Biochemist: The target is cytochrome c from Thiomonas: MTLLKSLSLTVAGVLFTVGMAQAAPSAAISAKFGVCFACHGVDGHAILPTYPNLAGQNKDYLVQTLREFRDGKRPNDVMGPMAKPLSNNDIDEVAMYFADIKPGKK

The starting binder is this minibinder: SPEEDAAIELMMALFMASVKAAEDPEMLEIYLKIFLRMMKEVPEEFPPSKKVKKKAEEYAKYIKEKAKRKKAQQ

Folding the sequences together gives this model.
Amino acid sequence: MTLLKSLSLTVAGVLFTVGMAQAAPSAAISAKFGVCFACHGVDGHAILPTYPNLAGQNKDYLVQTLREFRDGKRPNDVMGPMAKPLSNNDIDEVAMYFADIKPGKK
Amino acid sequence: SPEEDAAIELMMALFMASVKAAEDPEMLEIYLKIFLRMMKEVPEEFPPSKKVKKKAEEYAKYIKEKAKRKKAQQ
């Protein structure tokens, strides 16, 4: 009985640690990209079913799409204004952030 | 539920991080419109507690007042 209880506590501790591997973004990242995370999730899983999940999408697709929103080539009354203040560096940074998220994670 | 409240509070806190950094009154007005749209859509999927609803109203007021201040400074 004692051995089984110790094993259960060890497994639970490992699962808890692994489940928290998705680190919160820094204050600097949140200041720049907070509105992105509010809709698309810090883990790239959107808060509402009408917003696309971004976790693990191809970086070049995300870059192209964000530039198209910003430049008006892909009209959208939400993503256009959201993309408007983004520099090319900002677009590369946030696209890399979402592309690097593994889509099968919790 | 407490889990849904926590998710909504995290969403609002992340949104507000960008609001607090924003200086352009036209961007702040856009942020207000989007925040209010989310506050209509989120309760349909995740009904908020009274505490979370009150916090959302306080944040909307903050965004509106910041937009007015920045516009007056133009």
């Amino acid at each position: 009985m004692t051995l089984l209880k110790s094993l259960s506590l060890t497994v639970a501790g490992v699962l808890f640690t692994v489940g928290m591997a998705q680190a919160a973004p820094s204050a600097a990242i949140s200041a720049k990209f907070g509105v992105c995370f509010a809709c698309h999730g810090v883990d790239g899983h959107a808060i509402l079913p009408t917003y696309p999940n971004l976790a693990g999408q191809n970086k070049d697709y995300l870059v192209q799409t964000l530039r198209e929103f910003r430049d008006g080539k892909r009209p959208n009354d939400v993503m256009g204004p959201m993309a408007k203040p983004l520099s090319n560096n900002d677009i590369d940074e946030v696209a890399m952030y979402f592309a690097d998220i593994k889509p099968g994670k919790k | 539920s407490p889990e849904e409240d926590a998710a909504i509070e995290l969403m609002m806190a992340l949104f507000m991080a960008s609001v607090k950094a924003a200086e352009d009154p036209e961007m702040l007005e856009i942020y207000l419109k989007i925040f209010l749209r989310m506050m209509k859509e989120v309760p349909e999927e995740f009904p908020p507690s009274k505490k979370v609803k009150k916090k959302a109203e306080e944040y909307a007021k903050y965004i509106k007042e910041k937009a007015k201040r920045k516009k007056a400074q133009q």

Structural biologist: Every structure and outcome here is computed rather than measured.

Biochemist: Estimate whether A17R with E41I improves, impairs or maintains binding.

Structural biologist: It likely impairs binding severely. In the parent, the best design so far, Ala17 rests against the target's Ser30 and Glu41 hydrogen-bonds to the target's Tyr51. Arginine may crowd the first site, and isoleucine's side chain cannot hydrogen-bond. No reliable complex emerges, and either substitution could be responsible.

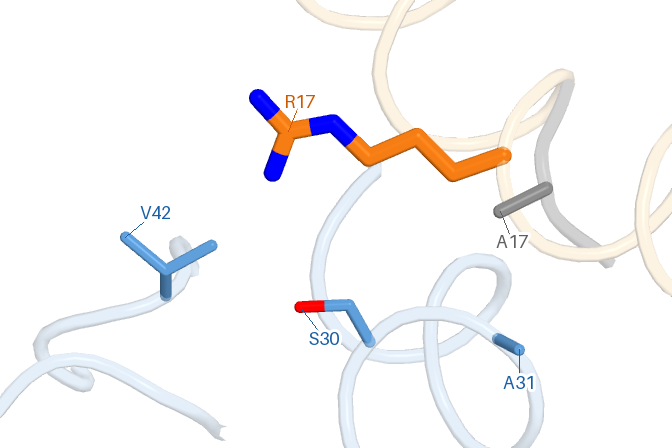
A17R near the target's Ser30, Ala31 and Val42, with the old side chain gray, the new one orange and target residues blue. Each close-up shows one of several predicted models, with close polar atoms joined by dashes; the text follows the consensus of the predictions, so the two can differ.

Biochemist: Rate A17N with V42A as a modification to the binder.

Structural biologist: Very harmful, most likely, with no dependable binding arrangement predicted. Asparagine puts a larger, polar group beside the target's Ser30, while alanine may be too short to reach the target's Leu48 as Val42 does.

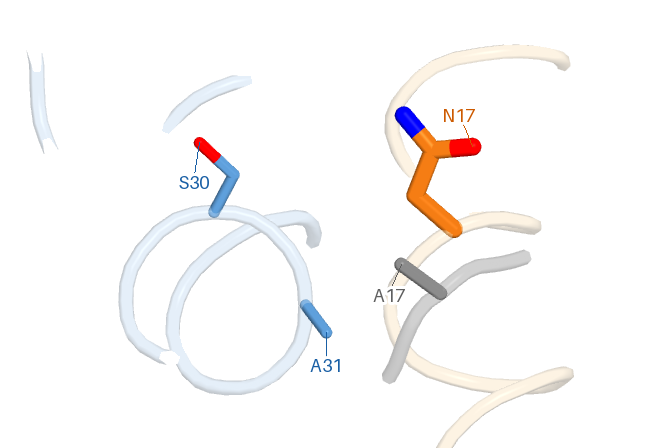
A17N beside the target's Ser30 and Ala31.

Biochemist: How does the candidate with I30H and V42W compare with the parent in affinity?

Structural biologist: It is predicted to fall far short, and its placement is uncertain. The parent's Ile30 and Val42, both on the second helix, touch the target's Pro81 and Leu48, respectively. Histidine is more polar and tryptophan much bulkier, so either might spoil a compact hydrophobic contact.

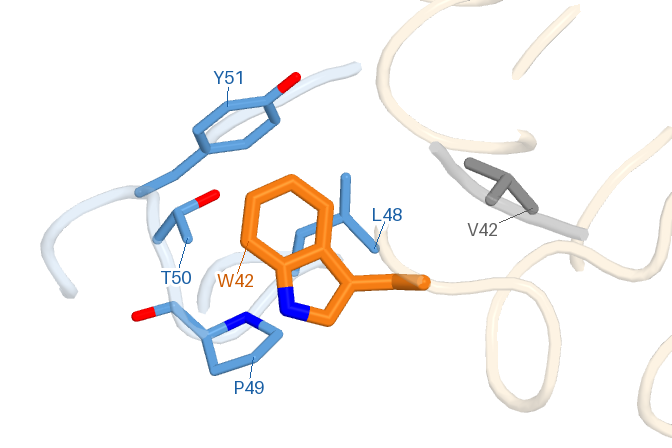
V42W overlaid on the parent's pose, with the target's Leu48, Pro49, Thr50 and Tyr51.

Biochemist: Tell me if L14Q with I34K compromises binding.

Structural biologist: Yes, heavily, in the prediction. Leu14, on the binder's first helix, lies against the target's Pro25, Gly34, Phe37 and Val42, while Ile34 covers the target's Val78 and Met82. Adding an amide and a charge to these largely nonpolar patches may explain why no convincing complex forms.

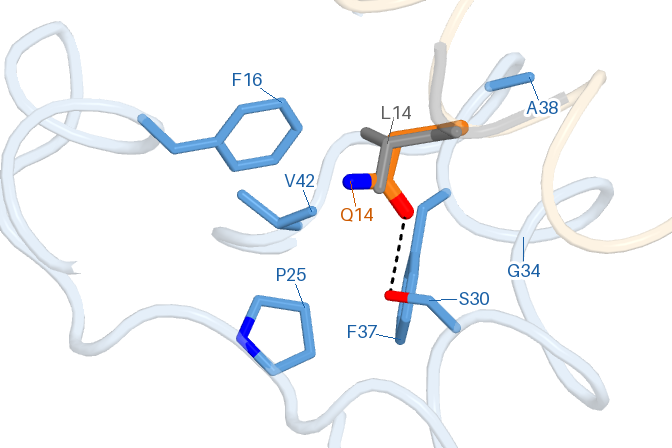
L14Q among the target's Pro25, Gly34, Phe37, Ala38 and Val42.

Biochemist: What is your estimate for A21K with I34P?

Structural biologist: Binding is likely much weaker, and the model cannot place the binder with confidence. Lysine may not fit where little Ala21 meets the target's Ala31. Proline, lacking a backbone NH, could distort the second helix where it faces the target's Val78 and Met82.

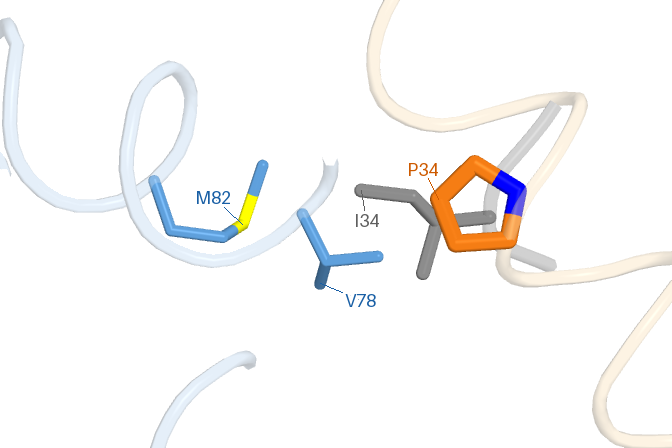
I34P superimposed on the parent's pose, near the target's Val78 and Met82.

Biochemist: How would you rate M11F with Y31E?

Structural biologist: Most likely very damaging. The parent's flexible Met11 fits against the target's Ala38 and Ile47, and its Tyr31 against the target's Val35 and Met82. A rigid ring at 11 might fit poorly, and glutamate at 31 brings charge to a greasy surface. With no trustworthy pose, the cause stays open.

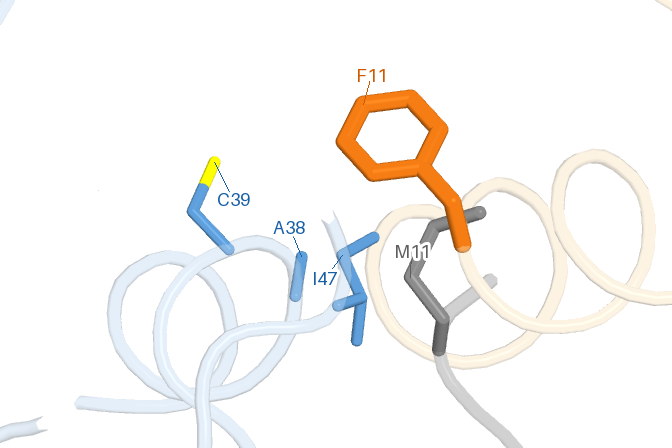
M11F beside the target's Ala38, Cys39 and Ile47.

Biochemist: How does I34Y with M38V measure up to the parent?

Structural biologist: Its predicted binding is far poorer, without a settled pose. Tyrosine may be too large beside the target's Val78 and Met82. Valine, shorter than Met38 and less comfortable in a helix, may miss the target's Ala38 and Cys39.

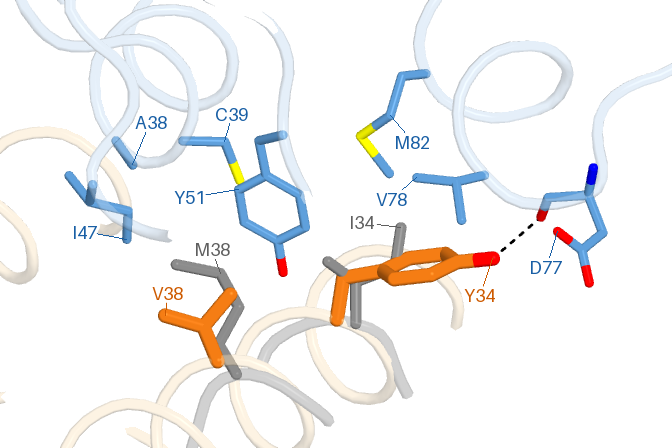
I34Y and M38V with the target's Ala38, Cys39, Tyr51, Val78 and Met82.

Biochemist: Does E41Y with E45D compromise binding?

Structural biologist: Yes, predicted binding drops sharply and no credible complex remains. Tyrosine may not reproduce the hydrogen bond from Glu41 to the target's Tyr51. Aspartate keeps Glu45's charge but is a methylene shorter, perhaps too short to lie along the target's Leu48 and Pro49.

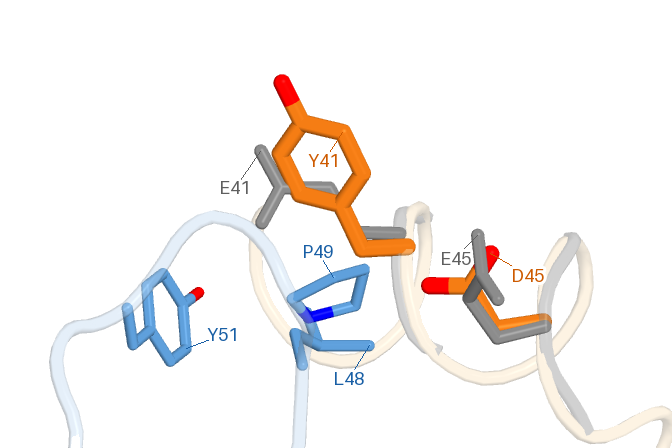
E41Y and E45D laid onto the parent's pose, by the target's Leu48, Pro49 and Tyr51.

Biochemist: Estimate the effect of A7T with M11E.

Structural biologist: It likely impairs binding. The binder's Ala7 only grazes the target's Ile47, and threonine makes no lasting contact. Glu11 still meets the target's Ala38 and Ile47, but its charge presumably suits them less than methionine does. Elsewhere, Leu14 loses the target's Val42, and Glu45 loses the target's Leu48 and Pro49. The starting design remains the parent.

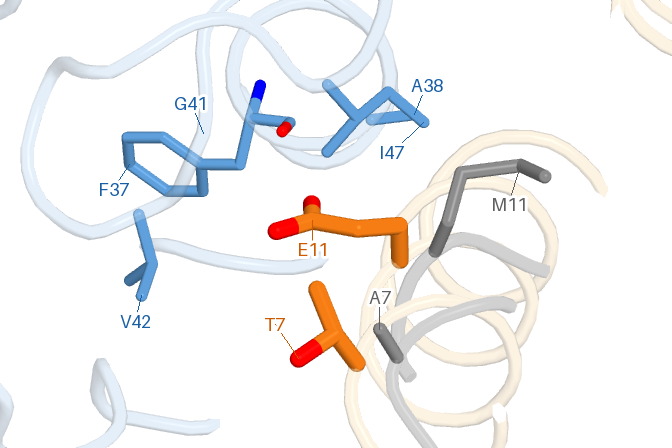
M11E and A7T near the target's Phe37, Ala38, Val42 and Ile47.

Biochemist: Rate L14A with M38L.

Structural biologist: Beneficial, most likely, so this candidate becomes the parent. At binder position 14, alanine keeps the target's Phe37 and gains Ala38, giving up Pro25, Gly34 and Val42. At 38, leucine keeps the target's Cys39 and trades Ala38 for Tyr51. A smaller residue may let the first helix sit more snugly, or leucine may suit the tyrosine ring; their contributions cannot be separated.

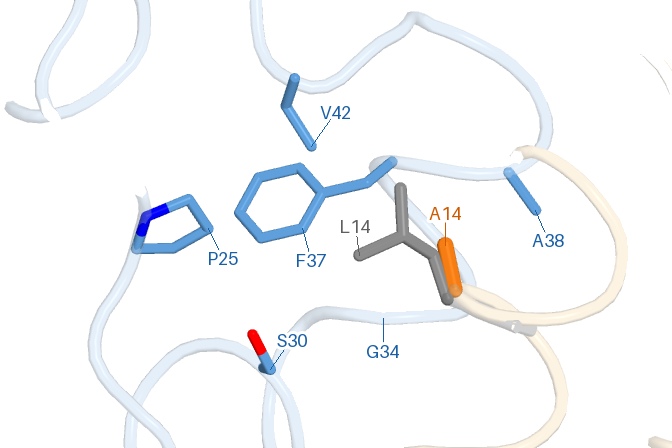
L14A with the target's Pro25, Gly34, Phe37, Ala38 and Val42.

Biochemist: How does F46K compare with this parent in affinity?

Structural biologist: It is expected to fall short. Phe46, in a binder loop, leans on the target's Leu48, whereas lysine finds no stable partner. The binder's Val42 also loses Leu48, and its Glu45 loses both Leu48 and Pro49. That suggests a hydrophobic residue at 46 helps hold this end against the target's loop.

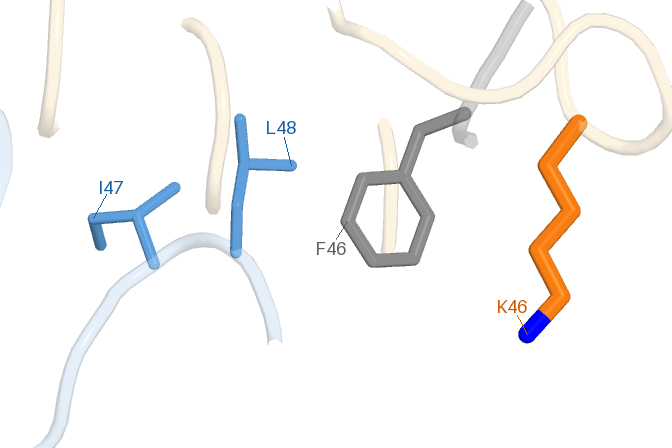
F46K beside the target's Ile47 and Leu48.

Biochemist: Tell me whether A17G compromises binding.

Structural biologist: Yes, it is predicted to weaken it. The binder's Ala17 nestles against the target's Ser30, while glycine merely brushes Ser30 and Ala31. Removing the methyl group probably costs both packing and helix stability.

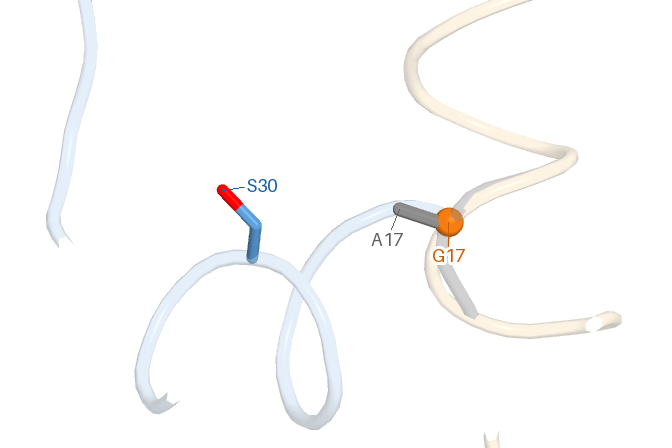
A17G next to the target's Ser30.

Biochemist: Would you expect S18T to improve, impair or maintain binding?

Structural biologist: It likely improves binding, and is carried forward. Like serine, the binder's Thr18 hydrogen-bonds to the target backbone at Ser30, Ala31, Gly34 and Val35, and packs against Val35. Packing on the target's Gly34 passes from residue 18 to Ala14, and Phe46 loses the target's Leu48. These shifts do not clearly explain the gain, though the added methyl may steady the hydroxyl.

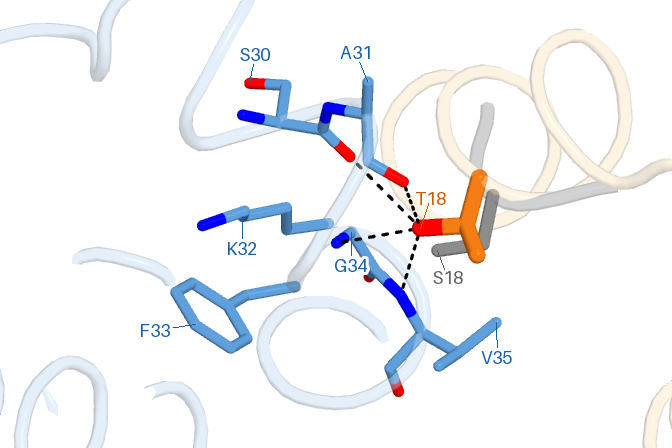
S18T alongside the target's Ser30 through Val35.

Biochemist: Give me a rating for T18V with V42I.

Structural biologist: Very harmful, most likely, leaving no well-defined complex. Valine resembles threonine in shape but lacks the hydroxyl for bonding to the target backbone. That is a plausible cause, although the larger isoleucine at 42 could also fit badly against the target's Leu48.

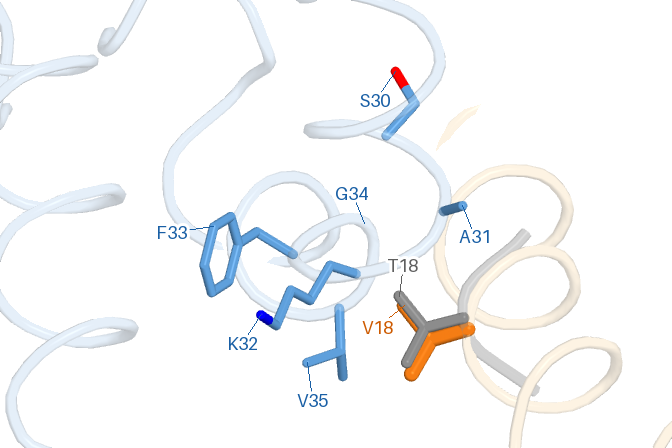
T18V alongside the target's Ser30 through Val35.

Biochemist: Where does E3F with Y31V stand relative to the parent?

Structural biologist: Far below it in predicted binding, with no reliable pose. The parent's Glu3 touches the target's Phe16, and phenylalanine replaces its charge with a ring. Valine at 31 probably cannot span the target's Val35 and Met82 as tyrosine does, but neither substitution is seen alone.

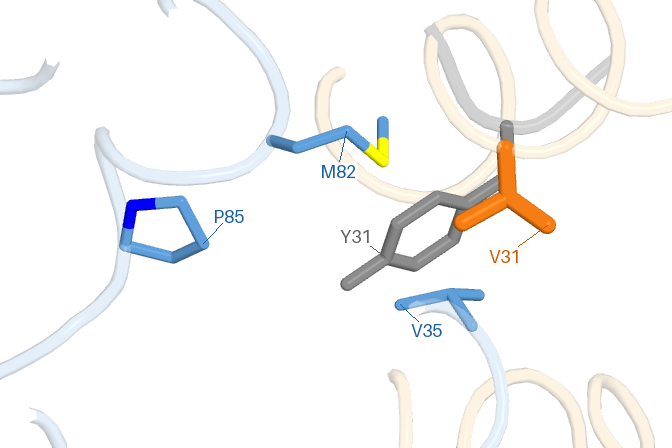
Y31V overlaid on the parent's pose, near the target's Val35, Met82 and Pro85.

Biochemist: Tell me if I34Q with F46L compromises binding.

Structural biologist: It doesn't; it is predicted to strengthen it, and both substitutions stay. This parent's Ile34 touches the target's Val78, whereas Gln34 lies against Met82. Leu46 packs against the target's Ile47, which Phe46 hardly reaches, and Ala14 regains the target's Ala38. Leucine may fit the loop better, though either substitution could supply the gain. Evidently position 34 need not be strictly hydrophobic.

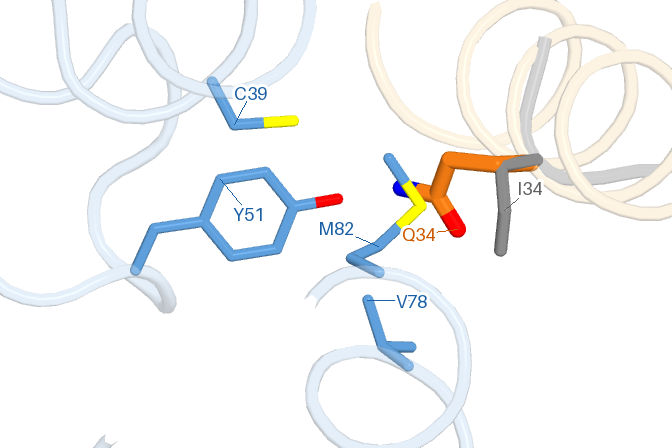
I34Q with the target's Cys39, Tyr51, Val78 and Met82.

Biochemist: Which design is best overall?

Structural biologist: That last candidate, carrying L14A, S18T, I34Q, M38L and F46L. It has a confidently modelled interface and far better predicted binding than the start. Its sequence is: SPEEDAAIELMMAAFMATVKAAEDPEMLEIYLKQFLRLMKEVPEELPPSKKVKKKAEEYAKYIKEKAKRKKAQQ

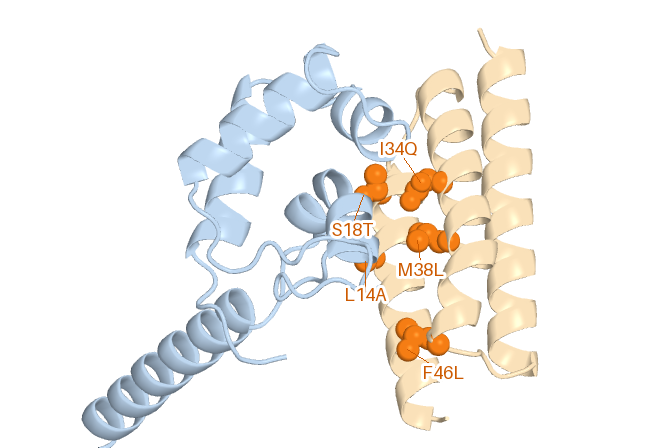
The final complex, with the target pale blue, the binder pale orange and side chains that differ from the start as orange spheres.

Biochemist: What does this target want from a binder?

Structural biologist: The predictions favor two helices presenting mostly nonpolar surfaces, with a few well-placed polar groups. On the first, they favor a hydroxyl at 18, threonine over serine, bonding to the target backbone at Ser30, Ala31, Gly34 and Val35. Around it, small alanines at 14, 17 and 21 sit against that stretch of target helix. The binder's Met11 and Phe15 cover the target's Ala38, along with Ile47 and Val35, respectively.

On the second helix, the favored design keeps Met27 and Ile30 against the target's Pro85 and Pro81, aromatic Tyr31 across Val35 and Met82, and Arg37 on Val78. Neutral Gln34 meets the target's Met82, Leu38 meets Cys39 and Tyr51, and Glu41 hydrogen-bonds to that tyrosine. The binder's Val42, Glu45 and hydrophobic Leu46 hold the target's loop from Ile47 to Pro49.

The clearest things to avoid are glycine at 17 and lysine at 46, each unfavorable on its own. The predictions also caution against enlarging 17 or 21, losing the hydroxyl at 18, putting charge at 11 or proline at 34, and replacing Tyr31, Glu41 or Val42, though that evidence comes only from paired substitutions.